The target is bacterial methylglyoxal synthase.

Target sequence: MKKTTRTMAAHKHVALVAHDNCKGELLRWVTENKEKLQRHFLYATGTTGHMLSKETGLAIKSMISGPMGGDQQLGALISEGKIDVLIFFWDPLNAVPHDPDVKALLRIASVWNIPVATNRASAKFLFSSSLMEQEVQIEIPDYQAYLAERT

Starting nanobody sequence: QVQLQESGGGLVQPGSSLRLSCAASGFTFSFFSMHWVRQAPGKGPEWVSSIGVDSDTINYATSVKGRFSISRDNPSKTLYLQMNSLRPEDSAVYYCAALGFVFSGDGVSLEVYRGQGTQVTVSS

Co-folded model of the target and the binder:
């Protein structure tokens, strides 16, 4: 697939997603990093977004709930360049019904070349980077060329 | 079953306006970016315009910017292309296309759906 570039602004659009069993861990990480996170635009699936906003006071835009298509909505936003960073704490041992689709979201994030953290250690490294506060150019798929070739 | 049905094409004079519509069914329209692609005789497909799922990400090919306007209505599952100041070089079959991810039990696929097209001919 042909590539083009886009620019992440200095204030990032950060999606916060967790499987049900990992929502507590996500809340702890968000709480510990509240000051860094408040400089950015925050997004979450519905129930996670309400929980995080209530517990931390951060302004978080809630998407459709996961069971009703919140992970699909997130995937579309990633592909449109509207999400710059994905924080996705998933449970490799004990997924429950209606948990967000791990394979789908990680594949989409990889194709659109955005940073992903799937655990607190990775999130710590990611948010320690000065790049979180700078404009960053990334390579993404050239969808205009892709459509022209396939239509 | 996925369907995209274009309409609104025709034969018009240079400088005229046309409005194309595309009715969609068989997929969750609001989760797909929507696109217009055109193909003139003897040429390859040319991307014309795109609109994101929430209508705030809109792009145009340089050749149509300022003359064409894309829009979508998610409740009615309809995509539109307003074409103003039409030129003979705009003559083509115009295809509606949808691009999005379809989530299945074992993964995700990137799907492109395309309609049958509607003919636009701009001639003196």
């Amino acid at each position: 697939m042909k590539k083009t570039t886009r620019t992440m602004a200095a204030h990032k659009h950060v999606a916060l997603v967790a499987h049900d069993n990992c929502k507590g861990e996500l809340l702890r990480w968000v709480t510990e990093n509240k000051e860094k996170l408040q400089r950015h635009f925050l997004y979450a699936t519905g129930t996670t977004g309400h929980m995080l906003s209530k517990e931390t006071g951060l302004a978080i835009k809630s998407m459709i709930s996961g069971p009703m298509g919140g992970d699909q909505q997130l995937g579309a936003l990633i592909s449109e360049g509207k999400i710059d960073v994905l924080i996705f704490f998933w449970d490799p041992l004990n997924a429950v019904p209606h948990d967000p689709d791990v394979k789908a979201l990680l594949r989409i994030a990889s194709v659109w070349n955005i940073p992903v953290a799937t655990n607190r250690a990775s999130a710590k490294f990611l948010f320690s980077s000065s790049l979180m506060e700078q404009e960053v150019q990334i390579e993404i798929p050239d969808y205009q060329a892709y459509l022209a070739e396939r239509t | 079953q996925v369907q995209l049905q274009e309409s609104g094409g025709g034969l018009v004079q240079p400088g005229s306006s046309l409005r194309l519509s595309c009715a969609a069914s068989g997929f969750t329209f609001s989760f797909f970016s929507m696109h217009w692609v055109r193909q003139a005789p003897g040429k390859g497909p040319e991307w014309v315009s795109s609109i994101g799922v929430d209508s705030d990400t809109i792009n145009y090919a340089t050749s149509v910017k300022g003359r064409f306007s894309i829009s979508r209505d998610n409740p009615s599952k309809t995509l539109y292309l307003q074409m103003n100041s039409l030129r003979p070089e705009d003559s083509a079959v115009y295809y509606c296309a949808a691009l999005g991810f379809v989530f299945s039990g074992d993964g995700v696929s990137l799907e492109v759906y395309r309609g049958q097209g509607t003919q636009v001919t701009v001639s003196s």

All structures and changes in binding described here are computed predictions, not measurements.

The F31Q+G107R variant is predicted to bind the target less avidly than the starting design, which remains the running best. The binder's Phe31 lies against target Ile64, Gly69, Gln72 and Gln73, while its Gly107 only grazes the target's Arg107. The variant cannot be placed reliably on the target. Losing the aromatic ring or bringing two arginines together could each be responsible.

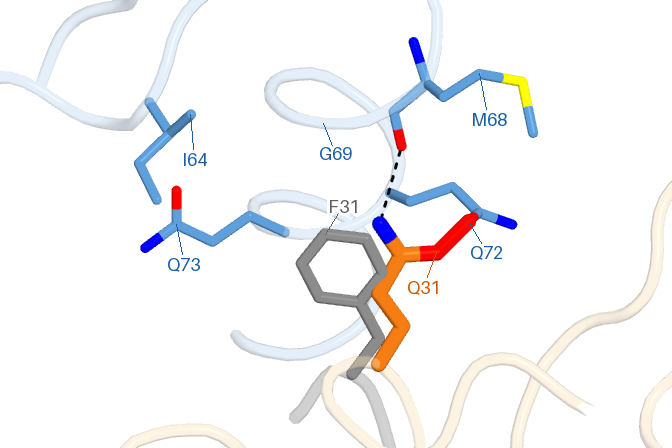
F31Q near target Ile64, Gly69, Gln72 and Gln73, with the old side chain in gray, the new one in orange and target residues in blue. Each close-up shows one of several predicted models, with close polar atoms joined by dashes; only those that persist from model to model count as bonds in the text.

S33D likely disfavors complex formation and is not kept. The binder's Ser33 makes marginal contact with target Glu80, and no dependable bound structure emerges with aspartate in its place. Repulsion between neighboring carboxylates is a reasonable inference, since even a lightly touching position feels nearby charge.

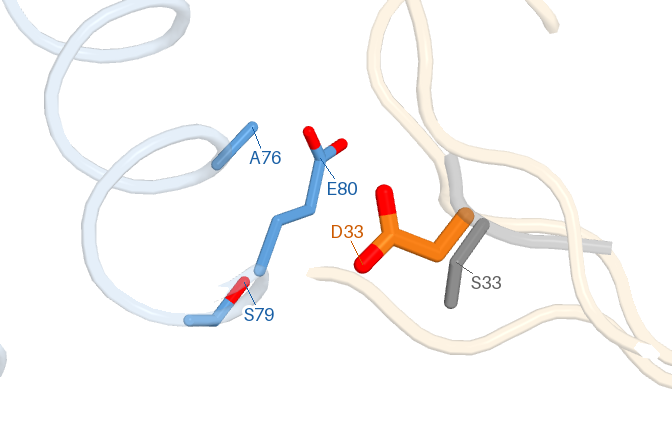
S33D beside target Ala76, Ser79 and Glu80.

For F31H+F103T, the prediction is much weaker affinity for the target, and both phenylalanines stay. Binder Phe31 and Phe103 share target Gln72, and Phe103 also reaches target Asp71, Asp101, Ala104 and Ile108. The smaller, more polar replacements yield no trustworthy model of the complex. Removing so much nonpolar surface at once probably explains the loss, although the share of each mutation is unknown.

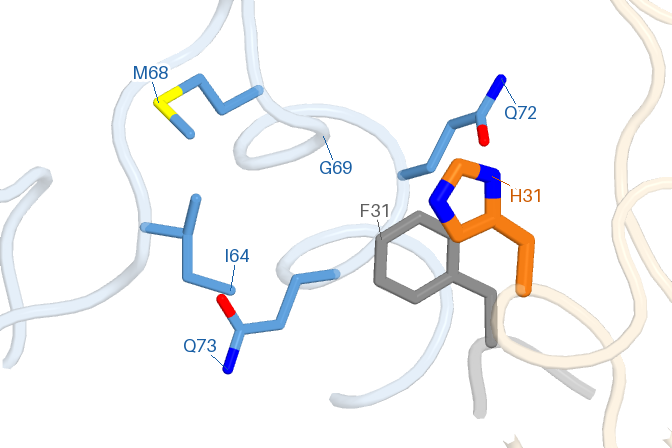
F31H among target Ile64, Gly69, Gln72 and Gln73.

The D54Q+L110D variant is expected to bind far less avidly than the running best and is set aside. Binder Asp54 forms a salt bridge with target Lys82, and binder Leu110 rests on target Tyr143 and Tyr146. The variant's own contacts are uncertain, but glutamine cannot form that ion pair, and aspartate would presumably pay heavily to shed water beside two aromatic rings.

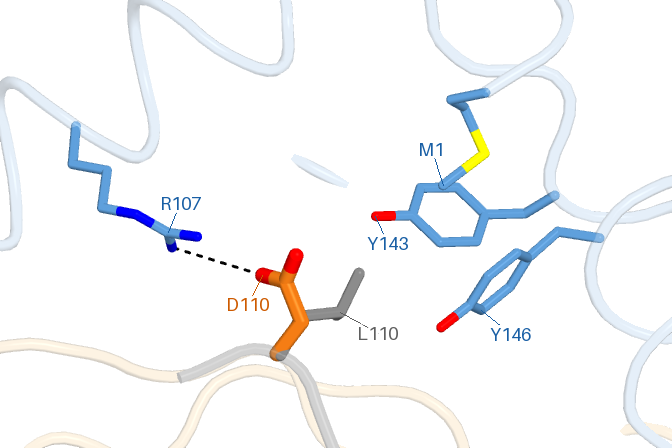
L110D near target Arg107, Tyr143 and Tyr146.

T57Y+L110I likely leaves complex formation about unchanged, so the starting design stands. In the binder's CDR2, Thr57 hydrogen-bonds to target Lys82, whereas tyrosine lies against target Glu80 and Lys82 and bonds to the Glu80 backbone. In CDR3, Ile110 keeps leucine's contacts with target Tyr143 and Tyr146 and adds a backbone hydrogen bond to the latter. A similar aliphatic side chain appears acceptable here.

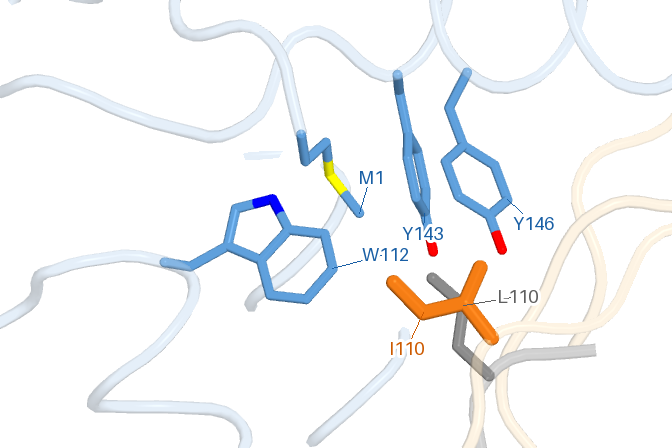
L110I with target Trp112, Tyr143 and Tyr146.

For V53I+T57N, the prediction is improved affinity, and this variant becomes the running best. Binder Ile53 retains valine's contacts with target Ala76 and Glu80, including a backbone hydrogen bond to Glu80, and extends to target Leu77. Binder Asn57 hydrogen-bonds to the Glu80 backbone in place of threonine's bond to target Lys82. The binder carboxylate close to Glu80 is now Asp56 instead of Asp54. Fuller hydrophobic coverage of the helix and the new bond may both contribute.

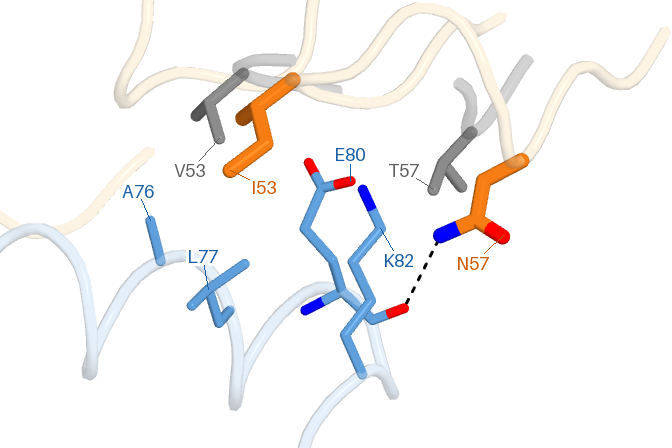
V53I+T57N with target Ala76, Leu77, Glu80 and Lys82.

The F31I+F103I variant is predicted to bind about as well as the running best and is not adopted. Binder Ile31 keeps contact with target Gln72 but loses Gln73. Binder Ile103 gives up target Asp71, retains Gln72, Asp101, Ala104 and Ile108, and gains a backbone hydrogen bond to Gln72. Set beside F31H+F103T, this suggests that the pair needs hydrophobic character more than aromatic rings.

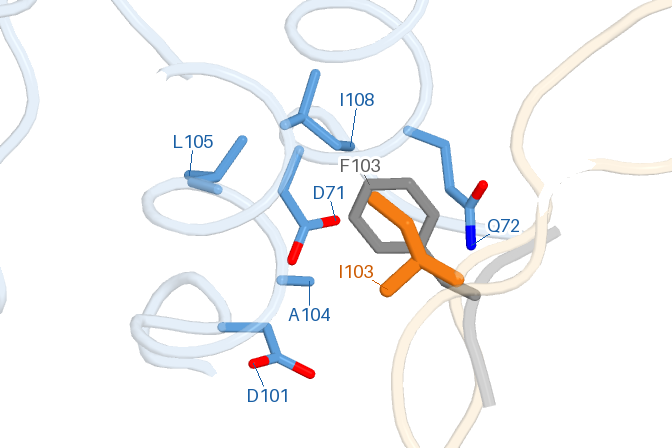
F103I among target Asp71, Gln72, Asp101, Ala104 and Ile108.

N57I likely makes little difference to complex formation, and the binder keeps Asn57. Isoleucine trades the hydrogen bond to the backbone of target Glu80 for packing against Glu80 and Lys82, while binder Asp56 no longer sits close to Glu80. Glutamate and lysine both have nonpolar methylene groups, so these changes may offset the missing bond.

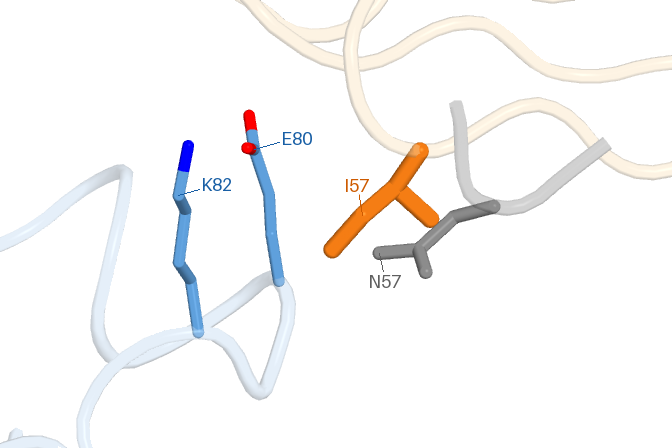
N57I beside target Glu80 and Lys82.

With H35I, predicted affinity falls sharply, and the mutation is dropped. Histidine and isoleucine at this CDR1 position both touch target Leu147. Elsewhere, binder Val112 loses target Tyr146, and binder Ser33 gains a hydrogen bond to target Glu80. These modest shifts do not explain so large a loss.

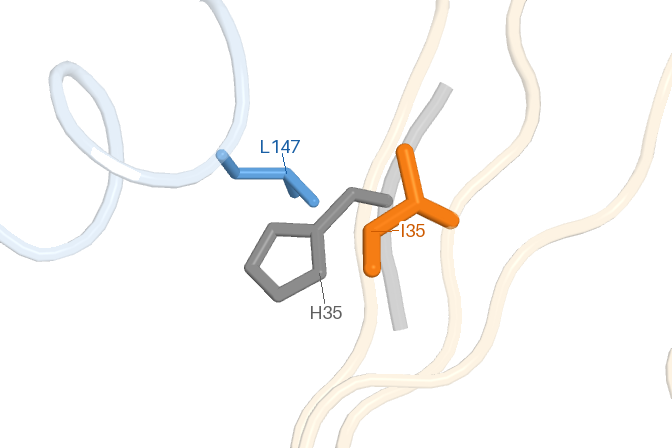
H35I next to target Leu147.

The I53K+V112F variant is expected to bind much less avidly than the running best and is discarded. Binder Ile53 covers target Ala76, Leu77 and Glu80, and binder Val112 meets target Tyr146, Leu147 and Arg150. No convincing bound arrangement is found for the variant. Lysine may suit the partly nonpolar helix face poorly despite the nearby glutamate, or phenylalanine may be too large for valine's place.

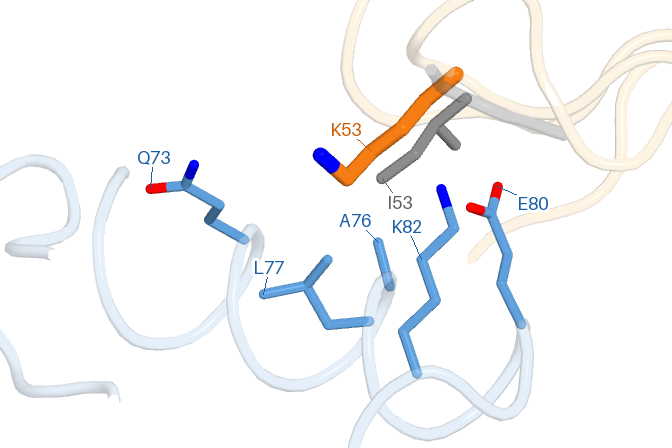
I53K near target Ala76, Leu77 and Glu80.

S33L+I53Y likely disfavors complex formation strongly, and neither mutation is retained. Binder Ser33 and Ile53 both border target Glu80, the serine only lightly, and Ile53 also contacts target Ala76 and Leu77. Enlarging both side chains could crowd this stretch of helix, but the variant's placement is too uncertain to show it.

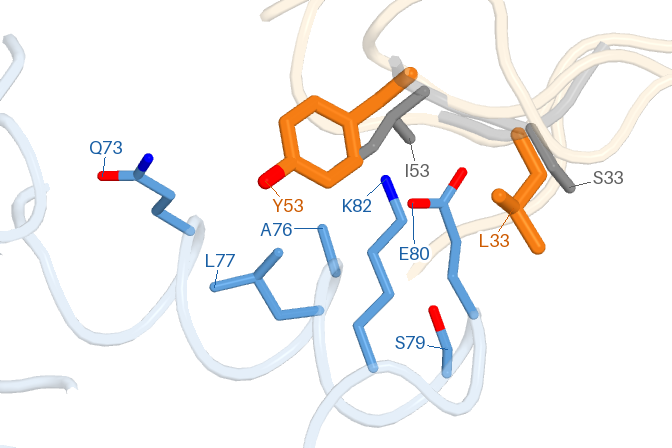
S33L+I53Y with target Ala76, Leu77, Ser79 and Glu80.

For S33D+D54Y, weaker affinity is expected, leaving the running best unchanged. Binder Asp33 presses a negative charge against target Glu80, which serine scarcely reaches. Binder Tyr54 exchanges the salt bridge with target Lys82 for contact with target Leu77 and a hydrogen bond to the backbone of target Met63. Binder Ile53 also loses its packing against Glu80, while binder Phe101 gains a backbone hydrogen bond to target Gln72. Charge repulsion fits the result for S33D alone; the tyrosine's effect is unresolved.

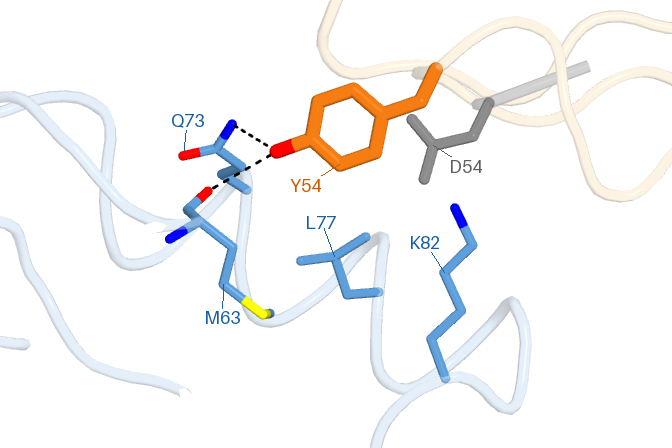
D54Y among target Met63, Leu77 and Lys82.

The G52Y variant is expected to bind about as avidly as the running best and is not carried forward. Where the binder's Gly52 only brushes target Glu80, tyrosine lies against it and hydrogen-bonds to target Gln144. Binder Asp54 and Phe101 gain packing against target Lys82 and Gly75, respectively. However, binder Trp47 loses Gln144, and binder Asp56 loses its salt bridge to Lys82 along with its proximity to Glu80. Gains and losses seem to cancel.

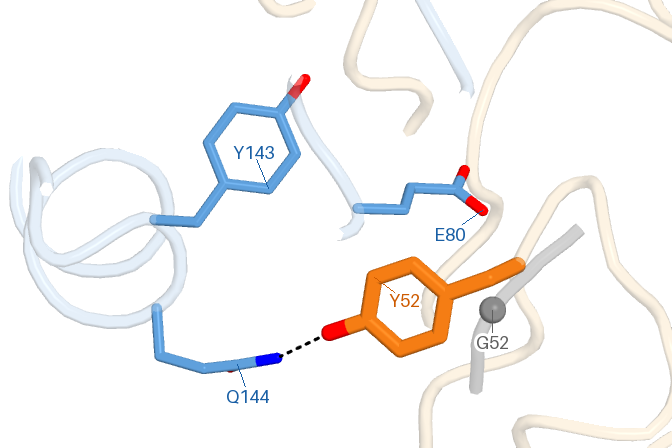
G52Y with target Glu80, Tyr143 and Gln144.

F101Y likely favors complex formation and joins V53I+T57N in the running best. The binder's Phe101, in CDR3, sits against target Ser79, Ile108 and Trp112. Tyrosine preserves the packing with Ser79 and Ile108 and forms hydrogen bonds to target Trp112 and Tyr143. Because the only chemical addition is a hydroxyl, the gain plausibly comes from finding polar partners while the ring stays seated.

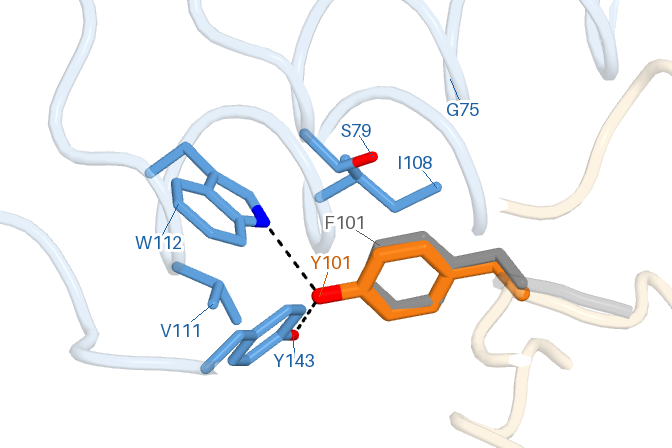
F101Y among target Ser79, Ile108, Trp112 and Tyr143.

With F31Q alone, predicted affinity weakens, so the binder retains Phe31. The ring contacts target Ile64, Gln72 and Gln73, whereas glutamine reaches only Gln72; binder Val112 also loses target Leu147. Isoleucine at position 31 likewise touches only Gln72 in the tolerated F31I+F103I variant, so glutamine's polarity may matter more than its smaller footprint.

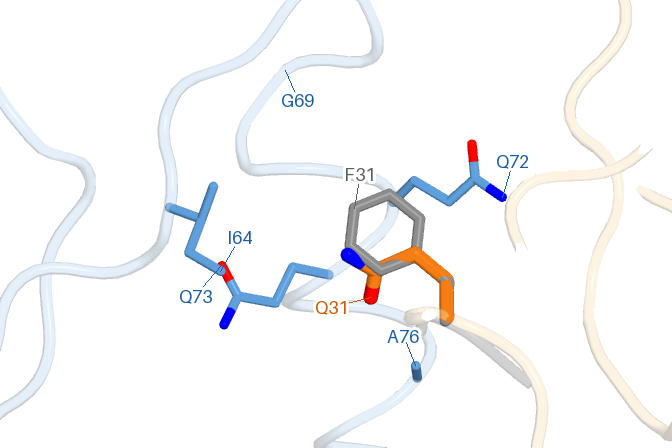
F31Q beside target Ile64, Gln72 and Gln73.

The S33T+D54L variant is predicted to bind more avidly than the running best and takes its place. Binder Thr33 turns serine's glancing contact with target Glu80 into a hydrogen bond. Binder Leu54 gives up the salt bridge to target Lys82 and settles against target Leu77, while framework residues Val37 and Pro45 lose target Thr151. Either mutation could supply the gain. An exposed salt bridge competes with water, which may explain why this one is dispensable.

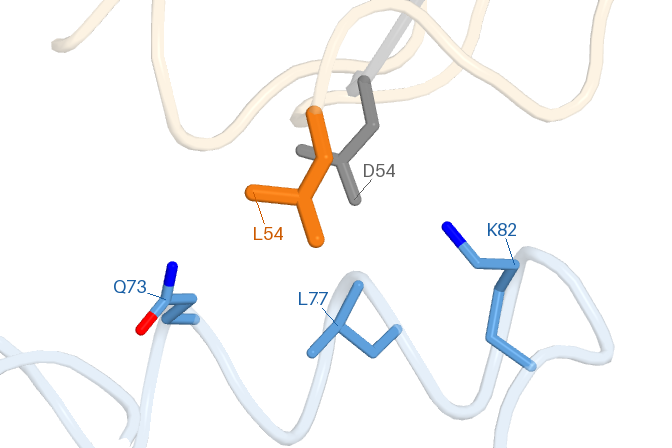
D54L near target Gln73, Leu77 and Lys82.

For I53H+V112L, the prediction is weaker affinity, and the pair is not kept. Binder His53 adds a hydrogen bond to target Glu80 but loses target Gln73, and binder Leu54 parts from target Leu77. Binder Leu112 touches target Leu147 and Arg150 instead of Tyr146, which binder Leu110 also loses. Framework Pro45 gains target Ala148 and Thr151. Disturbed packing at neighboring positions may outweigh the new contacts.

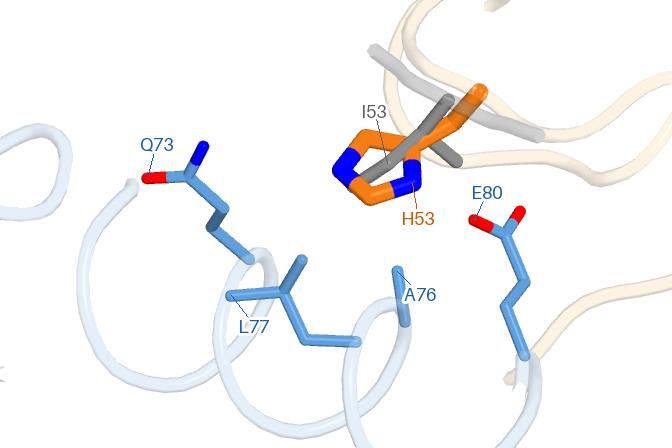
I53H with target Gln73, Ala76, Leu77 and Glu80.

L99W+Y101M likely disfavors complex formation by a wide margin and is rejected. Binder Leu99 lies against target Tyr143 and Tyr146; tryptophan keeps Tyr143 but exchanges Tyr146 for target Trp112. Binder Met101 only skims target Gln72, Ser79 and Trp112, without tyrosine's close fit against target Ser79 and Ile108 or its hydrogen bond to Trp112. Binder Val108 loses target Arg107, and binder Pro45 gains target Thr151. Removal of the ring at 101 is a plausible cause, though added bulk at 99 may contribute.

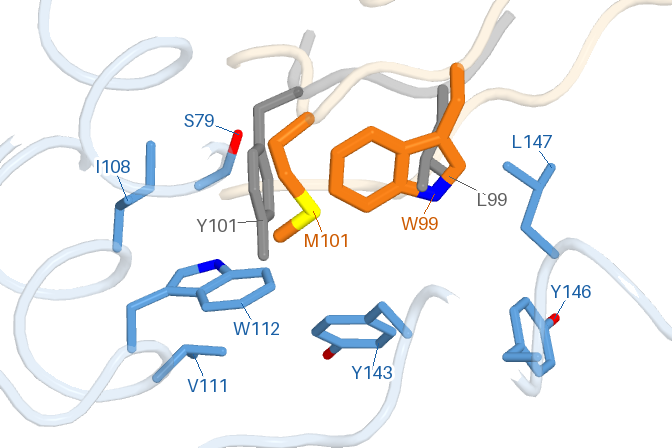
L99W+Y101M among target Ser79, Ile108, Trp112, Tyr143 and Tyr146.

The best design overall carries S33T+V53I+D54L+T57N+F101Y. It is predicted to bind far better than the starting design, and its interface is modelled with confidence.

Final sequence: QVQLQESGGGLVQPGSSLRLSCAASGFTFSFFTMHWVRQAPGKGPEWVSSIGILSDNINYATSVKGRFSISRDNPSKTLYLQMNSLRPEDSAVYYCAALGYVFSGDGVSLEVYRGQGTQVTVSS

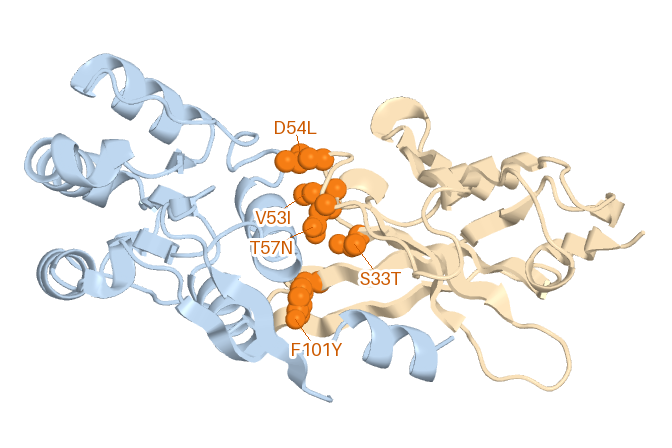
The final complex, with the target in pale blue, the binder in pale orange and side chains that differ from the start as orange spheres.

The predictions favor a binder that lays nonpolar side chains along this target's helices and supplements them with uncharged hydrogen-bonding groups. In CDR3, that means tyrosine at 101, against target Ser79 and Ile108 and bonded to Trp112, together with a hydrophobic residue at 103 over target Gln72, Ala104 and Ile108. Aliphatic residues at binder positions 99, 110 and 112 cover the patch formed by target Tyr143 and Tyr146. CDR1 fares best with a hydrophobic residue at 31, histidine at 35 and a small hydroxyl-bearing residue at 33 facing target Glu80. In CDR2, Ile53 and Leu54 cover target Leu77, although each was introduced with a second mutation, and position 57 accepts polar or nonpolar side chains.

The predictions argue against a negative charge at binder position 33, glutamine at 31 and isoleucine at 35. On the less certain evidence of paired mutations, they also discourage charge at 53 or 110, a small polar residue at 103, loss of the ring at 101, and side chains bulkier than those of the final design at 33, 53, 99 or 112.